Engineer: The target is a bacterial phage-related protein: MKREVWHMIILSIQEYDGLSEFELFLNKVSGKLAASICKKFHAYTELNDIYSCNSLKILKPKIWGYKGTIYKLRVDCGKESARVLFVKMANDNIVLLHGFVKKTRKTPSKDAKIAMANLERLKNNVEVTELPLTKYSF

The starting nanobody, numbered sequentially along its chain, is: EVQLVESGGGLVQPGRSLTLSCAASGFTGRIPASGWYRQAPGKQRELVAAISFTGTNYADSVKGRFTISRDNAKNSIYLQMNSLRPEDTALYYCAALKNAFGNYYWGQGTQVTVSS

Backbone model:
Amino acid sequence: MKREVWHMIILSIQEYDGLSEFELFLNKVSGKLAASICKKFHAYTELNDIYSCNSLKILKPKIWGYKGTIYKLRVDCGKESARVLFVKMANDNIVLLHGFVKKTRKTPSKDAKIAMANLERLKNNVEVTELPLTKYSF
Amino acid sequence: EVQLVESGGGLVQPGRSLTLSCAASGFTGRIPASGWYRQAPGKQRELVAAISFTGTNYADSVKGRFTISRDNAKNSIYLQMNSLRPEDTALYYCAALKNAFGNYYWGQGTQVTVSS
């Protein structure tokens, strides 16, 4: 009998009763952009490989002064563009740290600092919850 | 403090059905990815069914007979067990994701015994 294990789950940091910080961001952007973000992460759970994506970059640790690897995913929807900052856990789960709408080519210092602070909270076992991907799809 | 409390176990005849319930409390938000595990005497704990927002997964031995579901409004996770067999006899545990590192909260377990 083959033992089944959990595969990639998309998580976010729990901040409020019923909603995570990342869900608050999704509620602030256009419905099309929110759906595009969730569709992209949903596709990664089916493929189990986000790291082949051409839209993926790293928030460079030496430039920003943190330890670890924060990924930055670009999601475009029409004239709108978002960035999603996230980490990969050792168990292949993904934790979304922060999202923002792109207004400049470089990551704003505010958004980088938020993502780095959230990475430290994860290291201190902050409560996480699943991102309800299907709520924003379709 | 997070707590998971299972109920619904019992003694049943082969071919019958049971529904296990897991009442979750102490989560700030929605119940995270969750599952049911079982452990028969002298055997290792094994995954029976898991549920997340991206779908469900089942052990091969229970596919088509068991159904996992989750009701976030009631903070509850369910396992519908149909066509029970003596081989399903075990202590059934509810589990929910504890942290981003893949640790779990565990319930105390509920006994399911399938025998004539």
């Amino acid at each position: 009998m083959k033992r089944e294990v959990w595969h990639m789950i998309i998580l976010s940091i729990q901040e409020y009763d019923g909603l995570s910080e990342f869900e608050l961001f999704l509620n602030k952007v256009s419905g099309k952009l929110a759906a595009s973000i969730c569709k992209k992460f949903h596709a990664y759970t089916e493929l189990n490989d986000i790291y082949s994506c051409n839209s993926l970059k790293i928030l460079k640790p030496k430039i920003w002064g943190y330890k670890g690897t924060i990924y930055k995913l670009r999601v475009d929807c029409g004239k709108e563009s978002a960035r999603v900052l996230f980490v990969k856990m050792a168990n292949d789960n993904i934790v979304l740290l922060h999202g923002f709408v792109k207004k400049t080519r470089k990551t704003p210092s505010k958004d980088a600092k938020i993502a780095m602070a959230n990475l430290e909270r994860l290291k201190n076992n902050v409560e996480v919850t699943e991102l309800p991907l299907t709520k924003y799809s379709f | 403090e997070v707590q998971l409390v299972e109920s619904g176990g019992g003694l049943v005849q082969p071919g019958r059905s049971l529904t296990l319930s897991c009442a979750a409390s102490g989560f700030t938000g929605r119940i995270p990815a969750s599952g049911w595990y079982r452990q028969a005497p002298g055997k290792q704990r094994e995954l029976v069914a898991a549920i997340s927002f991206t779908g469900t997964n089942y052990a091969d031995s229970v596919k088509g007979r068991f159904t996992i579901s989750r009701d976030n409004a009631k903070n509850s996770i369910y396992l519908q067990m149909n066509s029970l067999r003596p081989e399903d006899t075990a202590l059934y545990y509810c589990a929910a994701l504890k942290n981003a590192f893949g640790n779990y909260y565990w319930g105390q377990g509920t006994q399911v015994t399938v025998s004539s």

Analyst: Every structure and every effect of a swap described here is inferred by computation, not measured.

Engineer: Binder Phe53, in CDR2, rests against target Glu130 and Pro132, and its backbone hydrogen-bonds to Glu130. How does F53L affect recognition?

Analyst: Predicted recognition suffers, so the starting design remains the running best. The mutant has no reliable placement; perhaps leucine covers this patch less well than a flat ring.

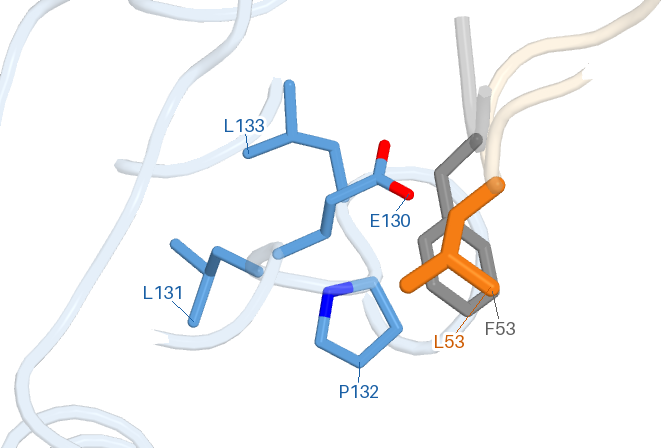
F53L is shown with target Glu130, Leu131 and Pro132, with the old side chain gray, the new one orange and target residues blue. These views use one predicted model apiece and draw its polar contacts as dashes; some don't hold up in repeat predictions, and the text doesn't count them.

Engineer: Binder Asn57 only grazes target Val5. Explain what N57E does to binding.

Analyst: It leaves predicted binding about unchanged and isn't kept. Glutamate forms a salt bridge with target Arg3 and leans on Trp6, but the cost of taking a charge out of water may cancel those gains.

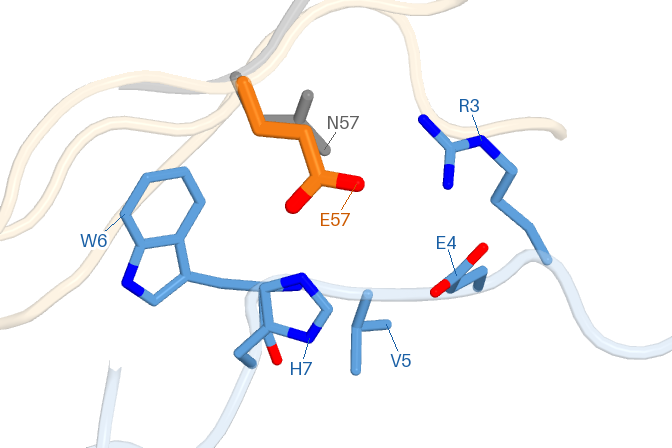
N57E is shown with target Arg3, Val5 and Trp6.

Engineer: F53A removes the ring beside target Glu130 and Pro132, while A100V enlarges a CDR3 residue touching target Met89. Is the pair an upgrade?

Analyst: No, a predicted downgrade, with no dependable pose. Losing the ring could explain it, as with F53L, though valine may contribute.

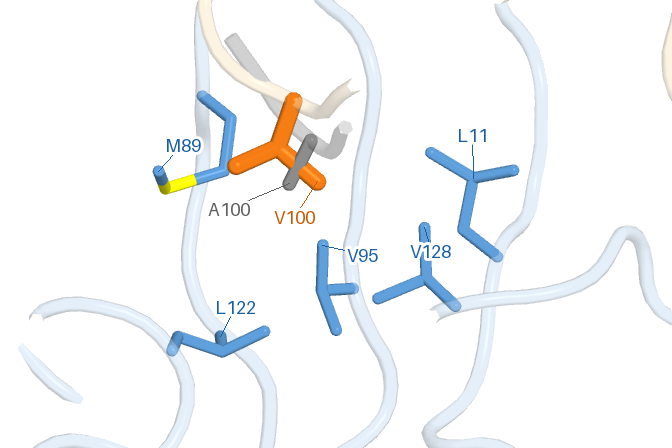
A100V is shown with target Met89, Val95 and Leu122.

Engineer: Binder Phe27, in CDR1, brushes target Glu127, and binder Thr54 sits against target Thr45. Could you help me understand recognition with F27R and T54R?

Analyst: Predicted recognition improves, making this the running best. Arg27 meets target Gln14 and forms a salt bridge with Glu127. Arg54 lies along target Met8, Ile9 and Thr45, hydrogen-bonding to Thr45's backbone. The binder shifts: its Thr28 releases target Gln14 and Glu127, while its Lys98 and Tyr105 bond to target Val128 and Glu127, respectively. Arginine's reach and charge probably help, but neither swap earns separate credit.

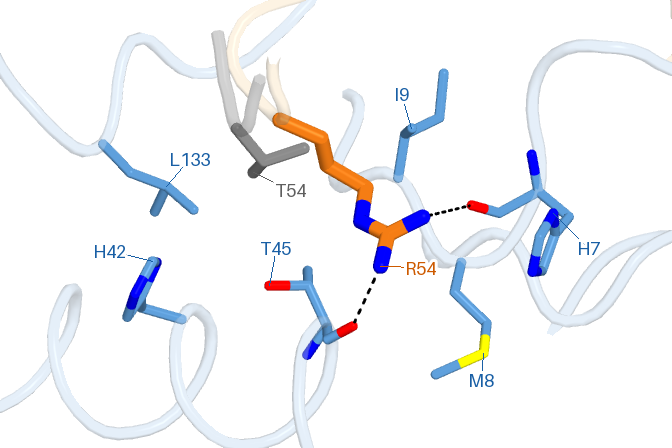
T54R is shown with target Met8, Ile9 and Thr45.

Engineer: What do F53L and R54G do, replacing the ring on target Glu130 and Pro132 and the arginine along target Met8, Ile9 and Thr45?

Analyst: They impair predicted binding. Leu53 retains the ring's contacts, but Gly54 makes no lasting contact, so the missing arginine plausibly accounts for part of the loss.

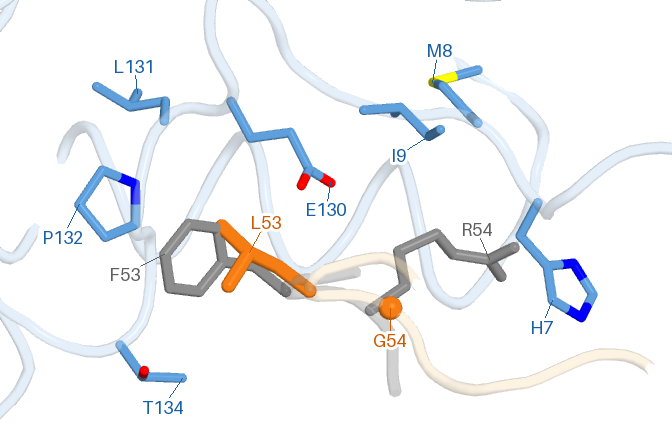
F53L and R54G are shown with target Met8, Ile9, Glu130 and Pro132.

Engineer: Binder Ala33 touches target Trp6 and bonds through its backbone to Glu130. Is A33L an upgrade alongside R54Y, which replaces the arginine on target Thr45?

Analyst: No, a computed downgrade, without a trustworthy placement. Leucine may crowd target Trp6, or tyrosine may fail to reproduce arginine's contacts.

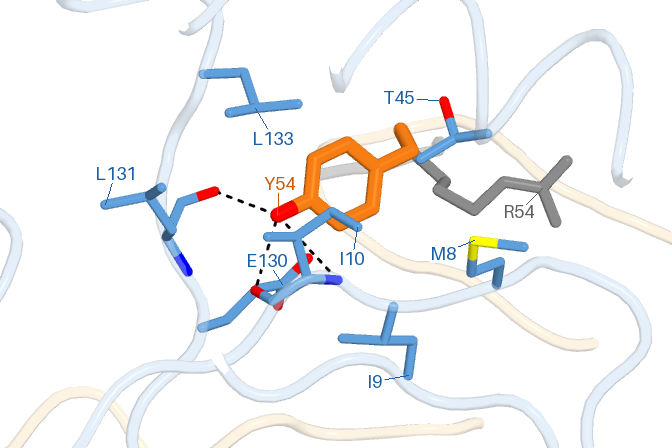
R54Y is shown with target Met8, Ile9 and Thr45.

Engineer: Binder Arg27 pairs with target Glu127, and binder Asn57 skims target Val5. How does recognition respond to R27E with N57D?

Analyst: It suffers badly in the prediction, and no clear pose emerges. Repulsion between the new Glu27 and target Glu127 is a likely cause, although N57D isn't ruled out.

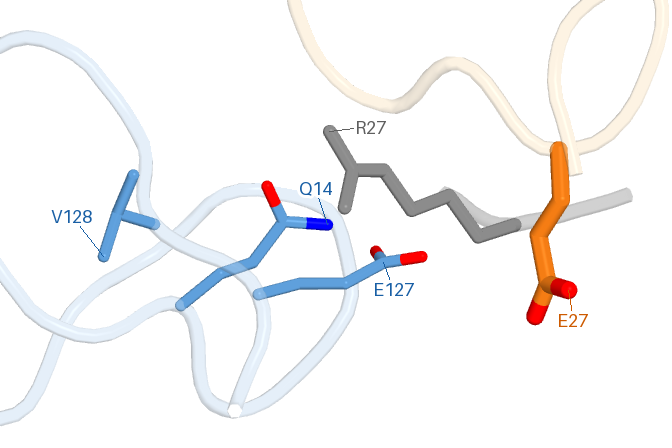
R27E is shown with target Gln14 and Glu127.

Engineer: Binder Thr28 now hardly reaches target Asp17 and Gly18, while binder Ser52 grazes target Trp6, Ile9 and Glu130. Explain what T28E with S52N does.

Analyst: The pair impairs modelled binding and leaves the placement uncertain. Glutamate could repel target Asp17, and asparagine may fit poorly where serine sat.

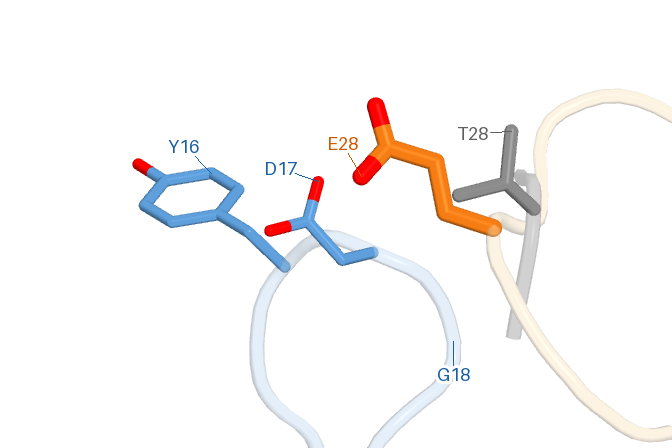
T28E is shown with target Tyr16, Asp17 and Gly18.

Engineer: Binder Ser34, in CDR1, makes only glancing contact with target Trp6. Is S34W an upgrade?

Analyst: No, a large predicted downgrade. There is no reliable pose to explain it, though the loop as it stands may struggle to accommodate a large ring.

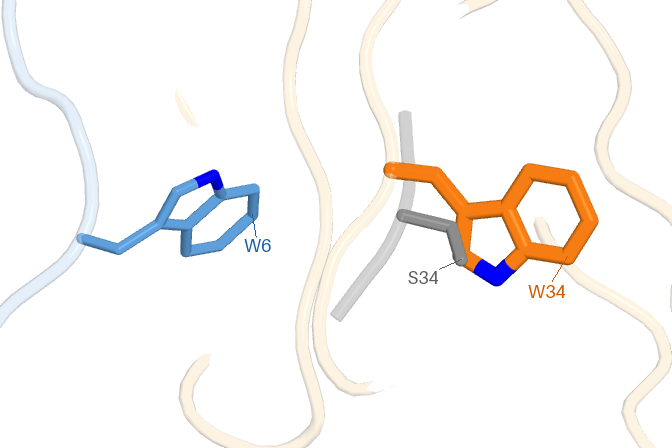
S34W is shown with target Trp6.

Engineer: Binder Ser52 lies near target Glu130, and binder Phe101 contacts target Met89, Leu122 and Asn125. What happens to recognition with S52Y and F101Y?

Analyst: Predicted recognition suffers. Tyr52 rests on target Glu130, and Tyr101 hydrogen-bonds to target Leu122's backbone. Binder Arg54 gains bonds to target Thr45 and Glu46 but loses Ile9 and Thr45's backbone, while binder Arg30 loses its bond to target Glu130. The new contacts may not repay those displaced.

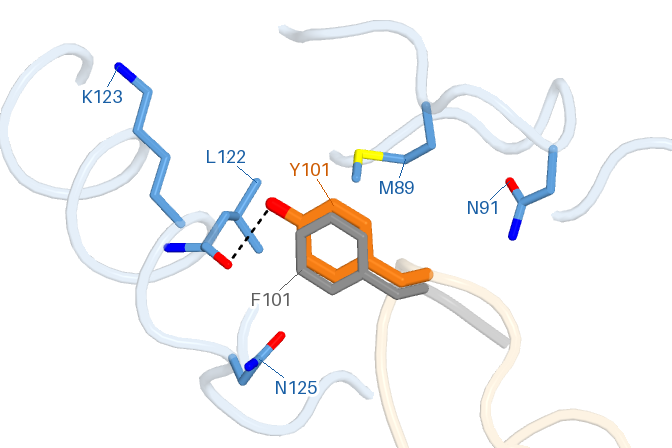
F101Y is shown with target Met89, Leu122 and Asn125.

Engineer: R27F and R54G remove the arginines on target Glu127 and Thr45. What does that do to binding?

Analyst: It impairs predicted binding. Phe27 finds no stable contact, Gly54 only skims the target, and the hydrogen bonds from binder Lys98 and Tyr105 disappear. Although binder Thr28 regains target Glu127, the arginines together seem to support the better arrangement.

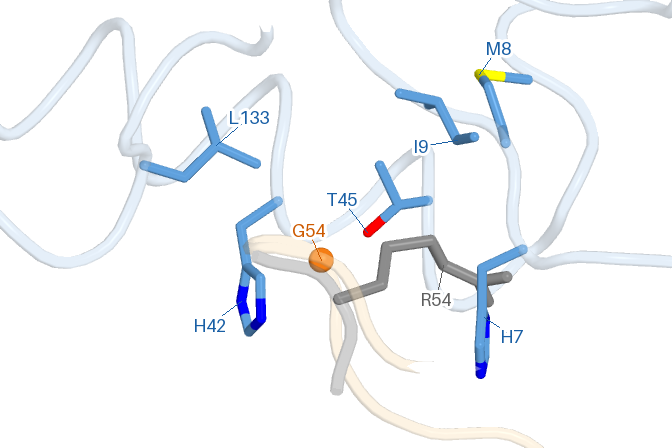
R54G is shown with target Met8, Ile9, His42 and Thr45.

Engineer: Binder Ala33 contacts target Trp6 and Glu130, both of which binder Ser52 brushes. Is A33Y with S52H an upgrade?

Analyst: No, a modelled downgrade, lacking a settled pose. Two rings may overfill the space around the same target residues, but their effects can't be separated.

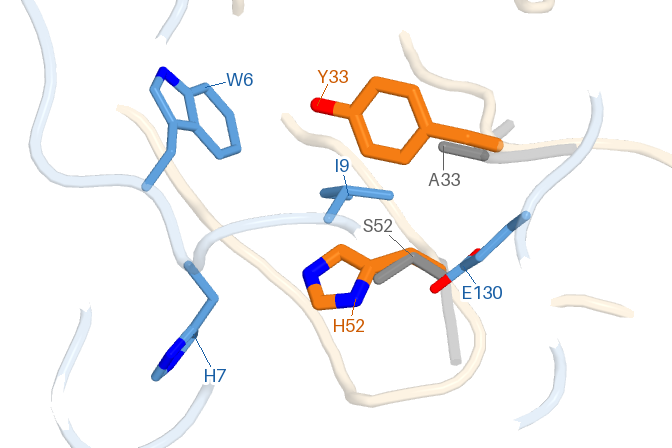
S52H and A33Y are shown with target Trp6, Ile9 and Glu130.

Engineer: Back at binder Ser34, lightly touching target Trp6, how does S34H affect recognition?

Analyst: Predicted recognition suffers greatly, with no credible placement. Histidine is smaller and more polar than tryptophan, yet neither works as a lone swap, which may reflect the shape of the surrounding loop.

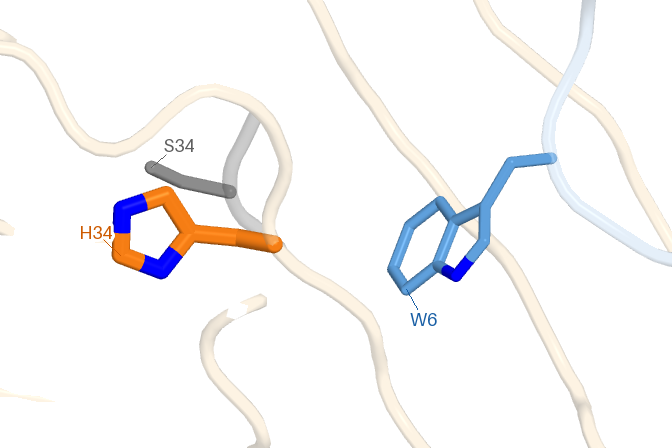
S34H is shown with target Trp6.

Engineer: Binder Tyr104, in CDR3, hydrogen-bonds to target Glu4 and leans on Trp6. Explain what Y104L does.

Analyst: It enhances predicted binding and joins the running best. Leu104 gives up the hydrogen bond but stays against target Trp6. Binder Ile51 gains a backbone bond to that tryptophan, and binder Asn99 meets target Asn125. A smaller hydrophobic side chain may let the surfaces settle together more closely.

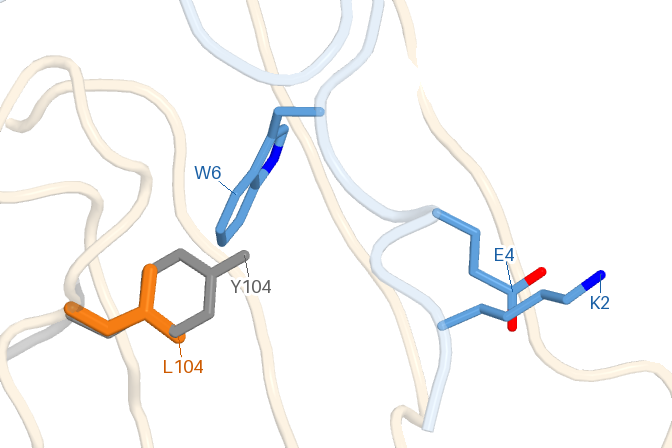
Y104L is shown with target Lys2, Glu4 and Trp6.

Engineer: With binder Asn99 now against target Asn125, is N99Y an upgrade?

Analyst: No, a steep predicted downgrade. Tyr99 touches target Asn125 and Glu127, but the binder shifts. Despite new contacts from its Pro32 and Arg54, its Arg30 and Ala33 lose hydrogen bonds to target Glu130, and Arg30 leaves target Pro132. Fitting the ring into CDR3 apparently disturbs CDR1.

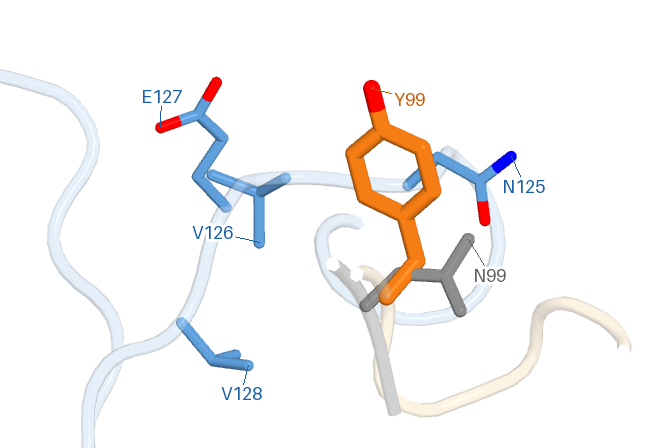
N99Y is shown with target Asn125 and Glu127.

Engineer: Binder Ser52 skims target Trp6, Ile9 and Glu130, and binder Ala100 rests on target Met89. How is recognition with S52R and A100V?

Analyst: It is predicted to suffer severely, and the pose is unresolved. Every mutant enlarging either position loses ground, suggesting limited room, though each also carries another swap.

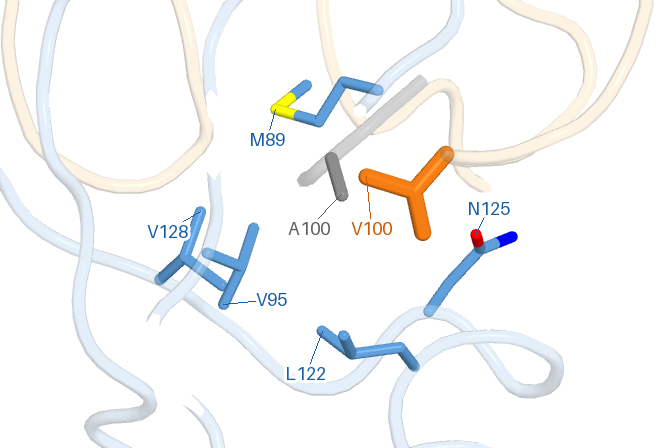
A100V is shown with target Met89, Val95 and Leu122.

Engineer: Binder Ala33 touches target Trp6 and has a backbone bond to Glu130, while binder Ser34 grazes the same tryptophan. What do A33P and S34W do together?

Analyst: They greatly enhance predicted binding, and both are kept. Pro33 nestles against target Trp6, Ile9 and Glu130 without alanine's hydrogen bond, and Trp34 bonds through its backbone to target Trp6. Binder Arg27 gains bonds to the backbone of target Gln14 and Glu15, and binder Thr28 bonds to target Asp17. Binder Arg70 loses its salt bridge to target Glu130, and binder Phe101 leaves target Asn125.

Since S34W alone fares so poorly, proline may restrict the loop to a shape that accommodates tryptophan. However, A33P never appears alone, and Leu104 is now present too.

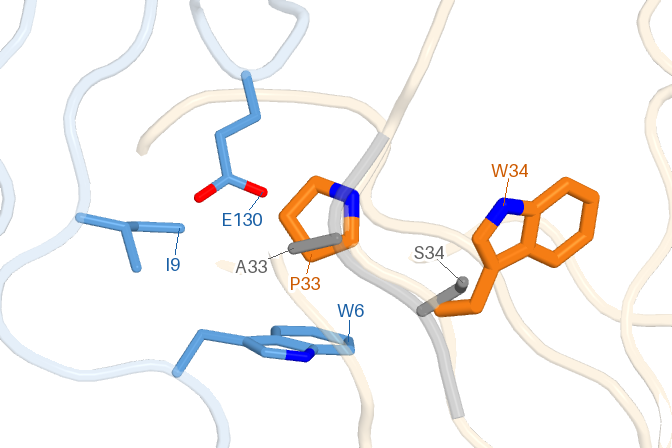
A33P and S34W are shown with target Trp6, Ile9 and Glu130.

Engineer: Which design is best overall?

Analyst: The one carrying F27R, A33P, S34W, T54R and Y104L, predicted to bind far better than the start: EVQLVESGGGLVQPGRSLTLSCAASGRTGRIPPWGWYRQAPGKQRELVAAISFRGTNYADSVKGRFTISRDNAKNSIYLQMNSLRPEDTALYYCAALKNAFGNLYWGQGTQVTVSS

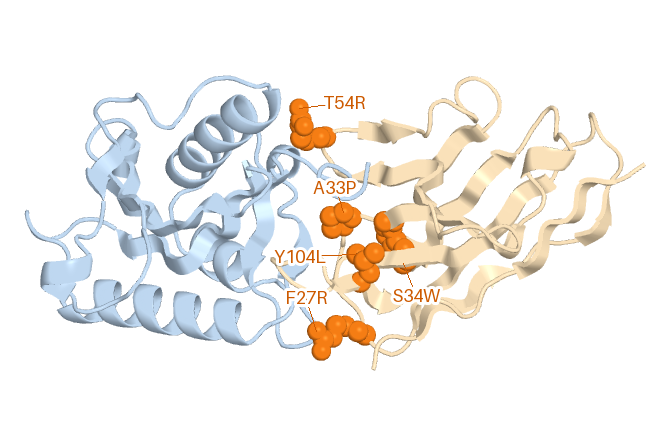
The final complex is shown with the target pale blue, the binder pale orange and side chains that differ from the start as orange spheres.

Engineer: What does this target want from a binder?

Analyst: The predictions favor hydrophobic contact around target Trp6, supplied by binder Pro33, Ala50, Leu97 and Leu104, with Trp34 accompanying the proline. They favor arginines at binder positions 27 and 54 together, one pairing with target Asp17 and Glu127, the other reaching along target Met8, Ile9 and Thr45.

They also favor keeping aromatic Phe53 against target Pro132, and small Ala100 and nonpolar Phe101 against target Met89. Backbone hydrogen bonds from binder Ile31 and Lys98 secure the target strand spanning Val128 to Glu130.

On the binder, they argue against shrinking positions 53 and 54, placing tyrosine at 99, or adding a ring at 34 alone. Less certainly, because the swaps come in pairs, they discourage acids at 27 and 28, leucine or tyrosine at 33, and larger residues at 52 and 100. An extra contact seems worthwhile only when the neighboring loops can accommodate it.